Scientist: The binder covers a patch of helices, loops and a strand on a Xanthomonas two-component system regulatory protein.

The target sequence is: MRAVLLGATGRDLDLTQVEFRLLRTLCAAPGRVYSREQLMDHVYVDHRIVTDRTVDSHIKNLRRKLAEVGGEEWVRSVYGVGYRFEYLATEA

The starting 94-residue minibinder is: SNRRAKINILIFILMELLINLMKQLGMDEEEARSLWRRYKEGEISPEEIAEFLSEELPVFEKKAGDDEEHQAQVEFYRKALPELKELIEEERRQ

The predicted pose of the binder on its target:
Amino acid sequence: MRAVLLGATGRDLDLTQVEFRLLRTLCAAPGRVYSREQLMDHVYVDHRIVTDRTVDSHIKNLRRKLAEVGGEEWVRSVYGVGYRFEYLATEA
Amino acid sequence: SNRRAKINILIFILMELLINLMKQLGMDEEEARSLWRRYKEGEISPEEIAEFLSEELPVFEKKAGDDEEHQAQVEFYRKALPELKELIEEERRQ
């Protein structure tokens, strides 16, 4: 699955469509904890996407790409529950 | 450094958050959606988006009330906006 652009200049992170949808879902409601099932519901509905990879695997890849802008900790794991978005200032 | 990439992602994050918060608070989101679309089409500069975001923040600070989730969204907005503005200023000086 190829990268999805983040508007006019979104090419810089090279997110897959799944990674983009996870980011969009999470960042639109910072602090809200999404279960894996809820995240799958937001990601897969529109495209009948069939993927062998788990939400956890996609989140790992999303974090790696966010690290390019210092955002690797923006997607937080909530053990036993799921994930949430939290903005942390980038480290100098 | 990926300053331009960070500008782009912060604008994306803040606009997605803004529009979602408008929906939750029952506000008219059409102006924000129009501005976001024009930004993606290259008609609106990062400075113009940042100015719009700066003008909207006080409105949301007032409307969030005691709702814990809305307060968390406003907190994010408040923290991210100054960083976005600094990055834009740095990009302009380069």

How do they meet?

Colleague: Binder helix 1 lies across nonpolar target residues including Phe20, Leu23 and Trp74, while helix 4 reaches target Pro30 and Tyr87. All structures and outcomes here are computed rather than measured. Each variant carries binder replacements and is compared with the parent sequence, the best design so far.

Scientist: What happens with Ile9→Met, Phe12→Ala and Glu69→Asp?

Colleague: The calculation strongly disfavors them and finds no reliable binding arrangement. Originally, Ile9 touches target Leu13 and Trp74, Phe12 nestles among target Leu6, Phe20 and Leu23, and Glu69 pairs with target Arg32. Losing the ring may empty that hydrophobic site, though its effect isn't isolated.

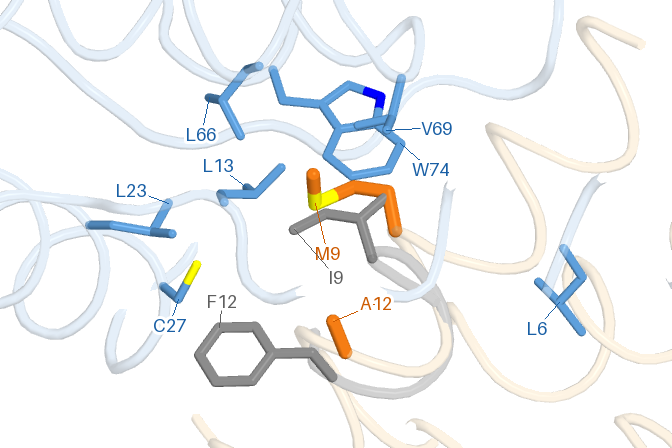
Ile9→Met and Phe12→Ala are shown with old side chains gray, new ones orange, and target residues including Leu6, Leu23 and Trp74 blue. Only one of the repeated predictions is pictured each time, with dashes for its possible hydrogen bonds; some don't hold up in repeat predictions, and the text doesn't count them.

Scientist: And Glu16→Arg with Ala80→Ser?

Colleague: Binding is predicted to suffer greatly. In the parent sequence, Glu16 rests against target Arg24 and Ala80 against target Tyr87; the variant's placement is uncertain. Repulsion between arginines could contribute.

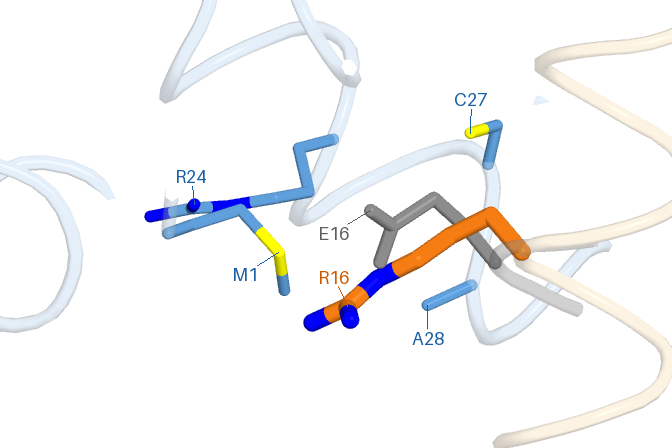
Glu16→Arg appears beside target Arg24, Cys27 and Ala28.

Scientist: What about Leu10→Tyr and Lys79→Tyr?

Colleague: That pair is disfavored by the calculation. Binder residue 10 switches from target Tyr87 to Trp74, and residue 79 loses its faint Tyr87 contact. Hydrogen bonds to target Thr9, Glu68 and Tyr87 disappear, perhaps because the added bulk disturbs the fit.

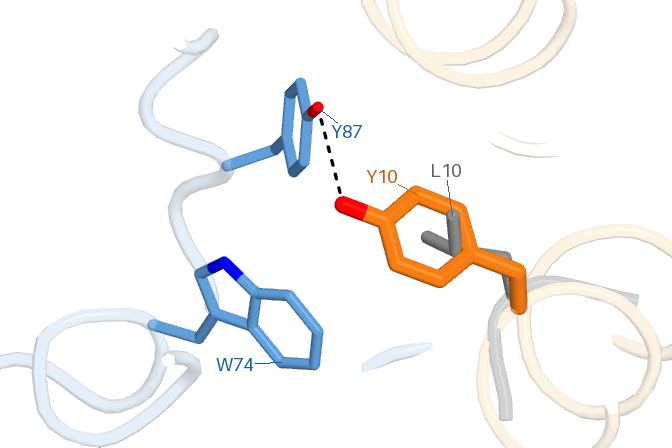
Leu10→Tyr is drawn with target Trp74 and Tyr87.

Scientist: How do Glu16→Phe and Ala80→Phe fare?

Colleague: They are predicted to impair binding severely. No dependable complex emerges, so crowding at the former contacts, target Arg24 and Tyr87, is only a guess.

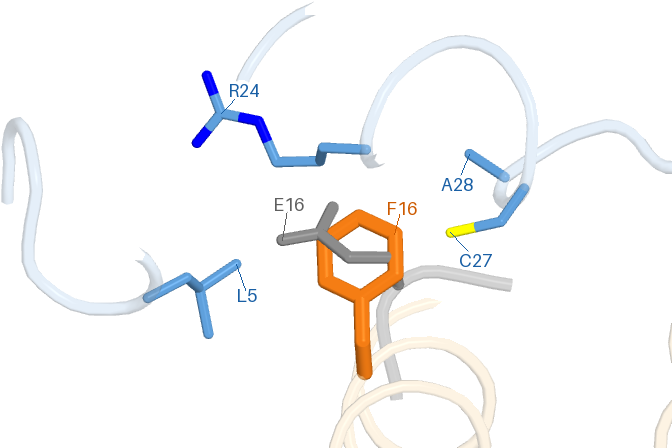
Glu16→Phe is shown near target Arg24, Cys27 and Ala28.

Scientist: And Ala5→Arg with Ile13→Phe?

Colleague: Predicted binding is essentially unchanged, so the parent sequence stays. Arg5 gains a salt bridge to target Glu68. Phe13 keeps isoleucine's contacts with target Cys27, Trp74 and Phe85, adding Leu23 and Tyr87. Hydrogen bonds lost elsewhere may offset those gains.

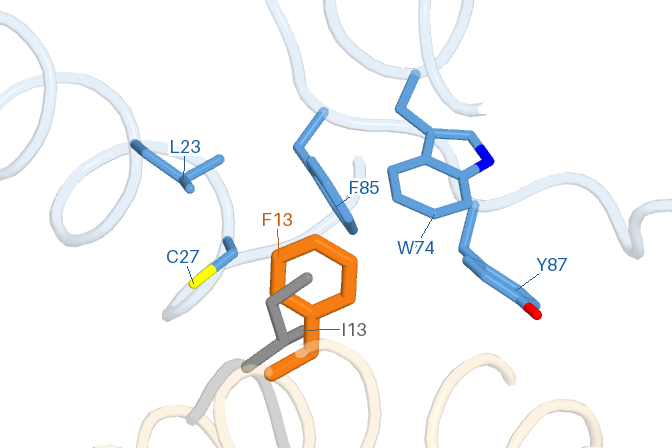
Ile13→Phe appears among target Leu23, Cys27, Trp74, Phe85 and Tyr87.

Scientist: What comes of Leu17→Ala and Glu83→Asp?

Colleague: The calculation favors this variant, which becomes the parent sequence. Ala17 still touches target Pro30. Asp83 retains hydrogen bonds to target Tyr87 and Thr90, now also leaning on that tyrosine and bonding to the threonine's backbone. Shorter side chains may let the helices settle closer, but neither replacement earns separate credit.

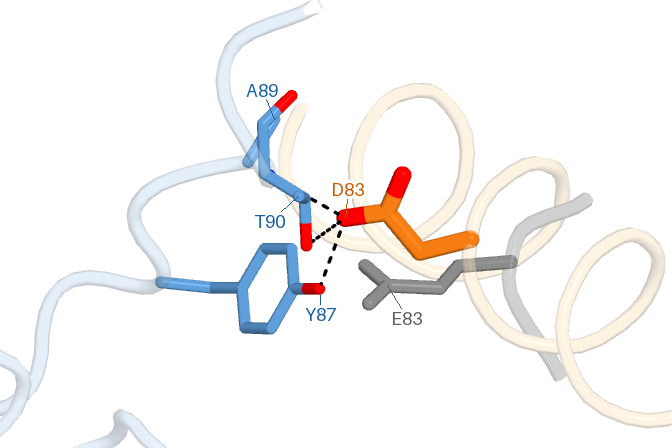
Glu83→Asp is shown with target Tyr87, Ala89 and Thr90.

Scientist: What about Phe12→Glu with Phe76→Tyr?

Colleague: A large loss in binding is predicted. Glu12 forms a salt bridge with target Arg24 but loses target Leu23, and the binder shifts. Tyr76 keeps the contacts with target Pro30, Phe85 and Tyr87. Putting charge in a hydrophobic site seems the likelier problem.

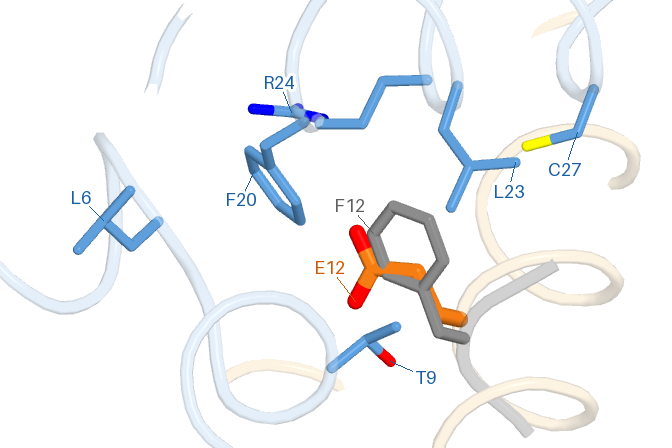
Phe12→Glu is drawn with target Phe20, Leu23 and Arg24.

Scientist: And Phe76→Tyr with Ala17→Pro?

Colleague: The calculation is indifferent, and neither is kept. Tyr76 preserves the ring's contacts. Pro17 reaches target Ala28 as well as Pro30, while binder Asn20 loses its hold on Ala28. Tyrosine's apparent tolerance here points to Phe12→Glu as the previous variant's liability.

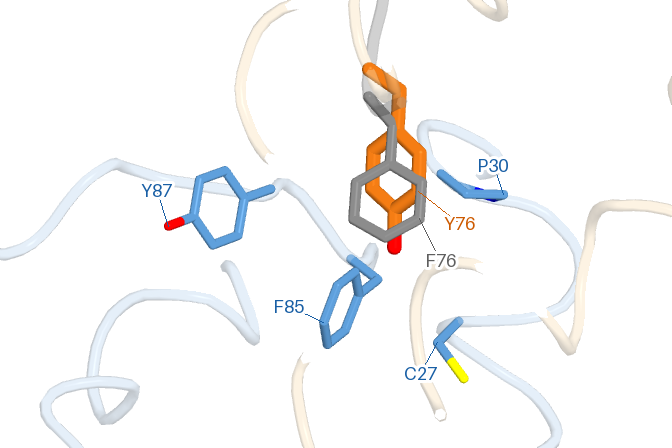
Phe76→Tyr appears beside target Pro30, Phe85 and Tyr87.

Scientist: How about Ala72→Leu and Ala80→Glu?

Colleague: They are heavily disfavored by the calculation. Leu72 loses alanine's glancing contact with target Pro30. Glu80 still meets target Tyr87, but binder Leu10 loses its contact with that ring and binder Asp83 its hydrogen bond to it. A long, charged neighbor may disrupt that cluster.

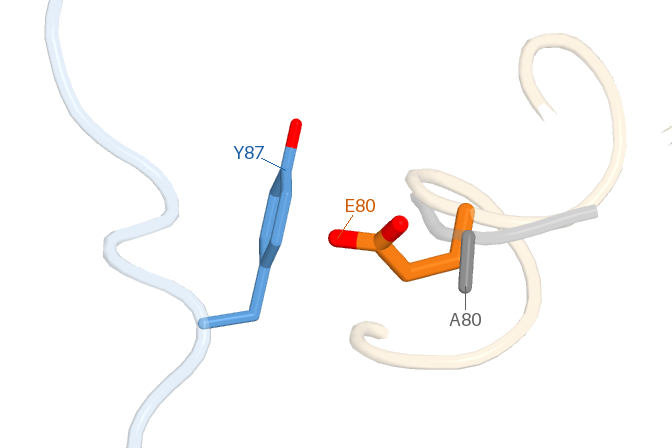
Ala80→Glu is shown against target Tyr87.

Scientist: What do Lys40→Trp, Gln73→Tyr and Ala80→Gln do?

Colleague: Together they are predicted to impair binding greatly. Trp40 presses on target Leu5 and Ala8, which lysine only grazes, while Tyr73 and Gln80 retain target Pro30 and Tyr87, respectively. However, the binder moves, and its Asp83 stops leaning on Tyr87. Extra bulk may cost more than it adds.

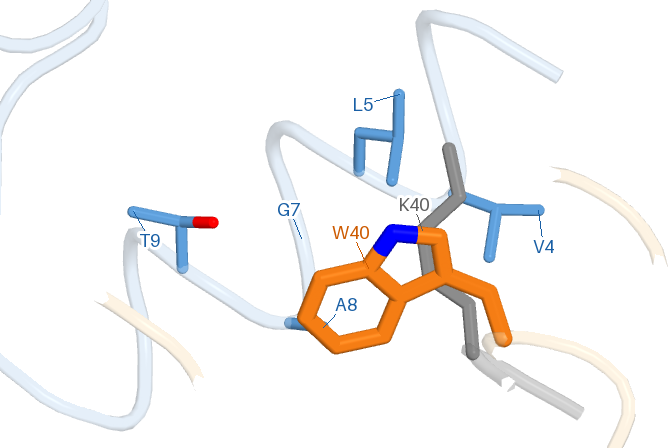
Lys40→Trp appears near target Leu5, Gly7 and Ala8.

Scientist: And Lys40→Arg with Phe76→His?

Colleague: This pair is predicted to improve binding, and both enter the parent sequence. Arg40 makes no lasting target contact here. His76 keeps target Pro30 and Tyr87 and trades Phe85 for Glu86, while binder Phe12 regains target Cys27. A smaller, polar ring may suit this edge, though arginine could contribute.

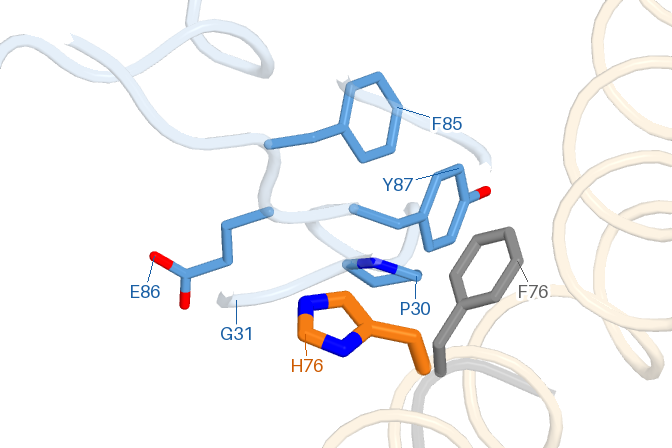
Phe76→His is drawn with target Pro30, Phe85, Glu86 and Tyr87.

Scientist: What follows from Ala5→Lys and Tyr39→Phe?

Colleague: Computed binding holds level, so neither carries forward. Lys5 keeps the contact with target Asp12 and adds a salt bridge to target Glu68; binder residue 39 stays off the interface. As with Arg5, that bridge seems to offer little, perhaps because water competes.

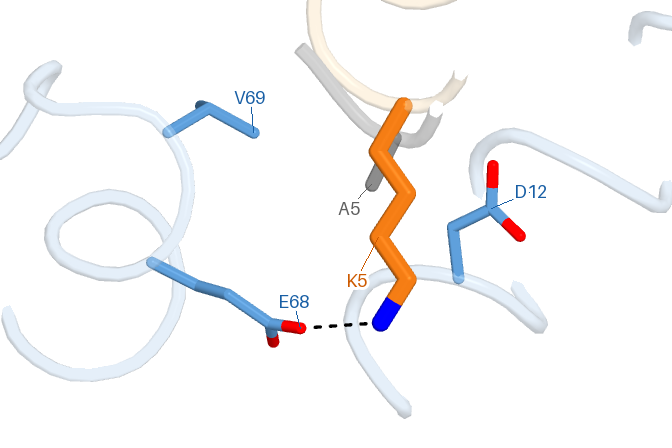
Ala5→Lys is shown beside target Asp12, Glu68 and Val69.

Scientist: And Lys6→Met with Ile9→Glu?

Colleague: The calculation sharply disfavors them. Met6 still touches target Val69. Glu9 loses target Thr9 but remains against target Val69 and Trp74, where burying a charge is probably costly. Losing lysine's charge may matter too.

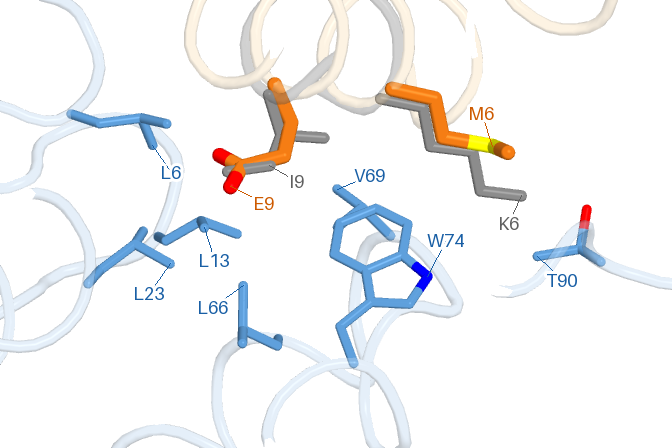
Ile9→Glu and Lys6→Met appear with target Leu13, Val69 and Trp74.

Scientist: What about Asn20→Ser, Lys85→Leu and Ile88→Val?

Colleague: No real change is predicted, and the parent sequence stands. Serine, like asparagine, hydrogen-bonds to the backbone of target Ala28. Binder positions 85 and 88 lack persistent target contacts before and after.

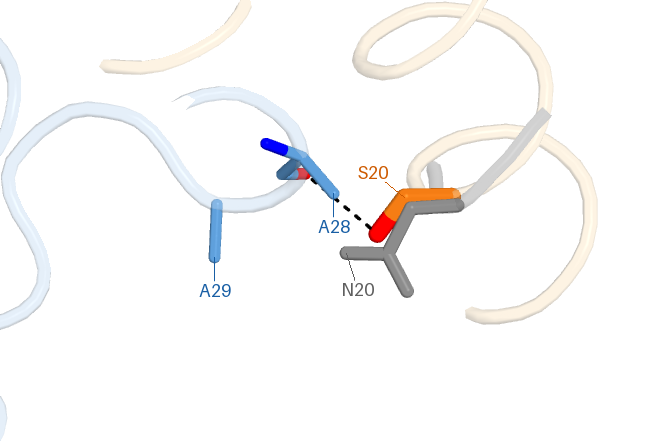
Asn20→Ser is drawn near target Ala28 and Ala29.

Scientist: How do Phe12→Tyr, Ala17→Leu and Glu69→Asp fare?

Colleague: Predicted binding falls steeply. Tyr12 loses target Thr9 and Leu23, Leu17 still meets target Pro30, and Asp69 loses a marginal contact with target Arg32. The hydroxyl may fit poorly in the nonpolar site, although the other replacements could share the blame.

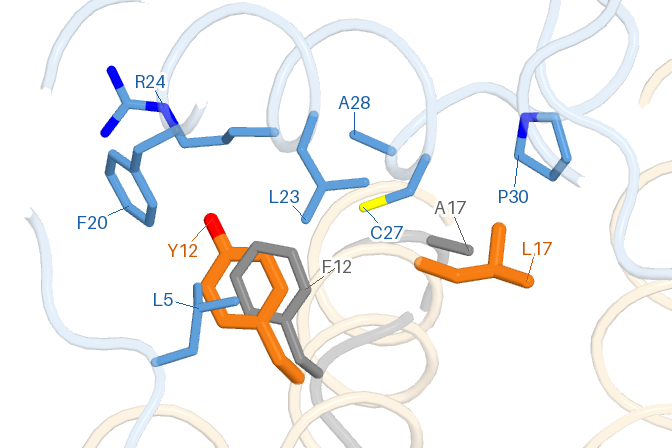
Phe12→Tyr and Ala17→Leu are shown with target Phe20, Leu23, Arg24 and Pro30.

Scientist: And Trp36→Ser, Pro58→Glu and Ala80→Val?

Colleague: These are favored by the calculation and carried forward. Binder positions 36 and 58 remain off the interface, and Val80 keeps alanine's contact with target Tyr87. Target Glu86 gains a salt bridge from binder Lys79 while losing binder His76. Valine may fill the space better, but the contacts don't reveal which replacement matters.

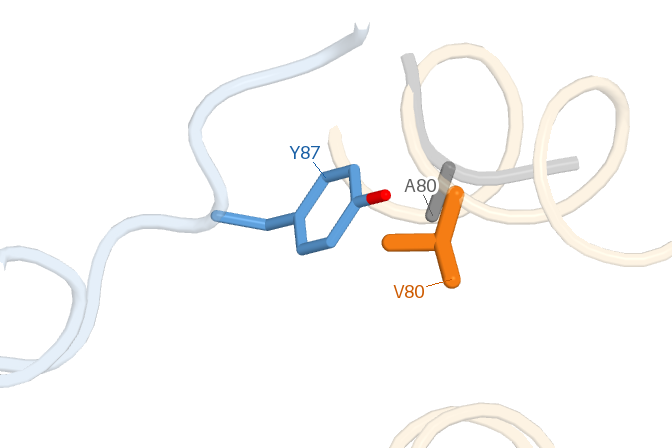
Ala80→Val appears against target Tyr87.

Scientist: Which design is best overall?

Colleague: The one combining Leu17→Ala, Trp36→Ser, Lys40→Arg, Pro58→Glu, Phe76→His, Ala80→Val and Glu83→Asp. It is predicted to bind far better than the start, with a confidently modelled interface.

Its sequence is: SNRRAKINILIFILMEALINLMKQLGMDEEEARSLSRRYREGEISPEEIAEFLSEELEVFEKKAGDDEEHQAQVEHYRKVLPDLKELIEEERRQ

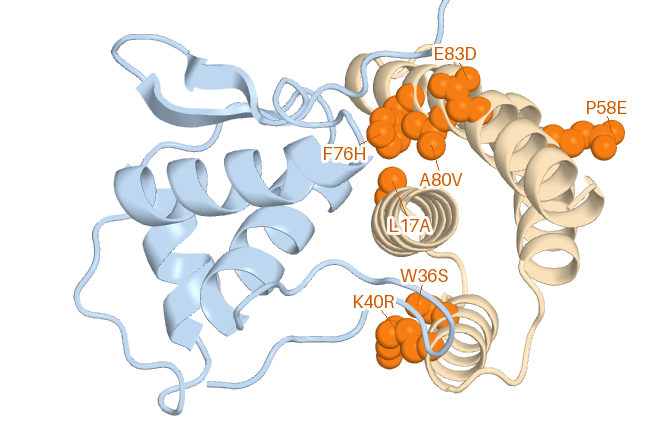
The whole complex shows the target in pale blue, the binder in pale orange, and replaced side chains as orange spheres.

Scientist: What does this target want from a binder?

Colleague: The predictions favor a hydrophobic face on binder helix 1: Phe12 against target Phe20 and Leu23, with Ile9, Leu10 and Ile13 around target Trp74. They favor a compact residue at binder position 17, and accept asparagine or serine at 20 for bonding to the target backbone. On binder helix 4, they favor histidine at 76 beside target Pro30, a small nonpolar residue at 80 against target Tyr87, and aspartate at 83 bonding to target Tyr87 and Thr90.

Because replacements come in groups, individual preferences remain inferences. Still, the predictions argue against charge at binder positions 9 or 12, any tested departure from Phe12, arginine or phenylalanine at 16, and polar or bulky side chains at 80.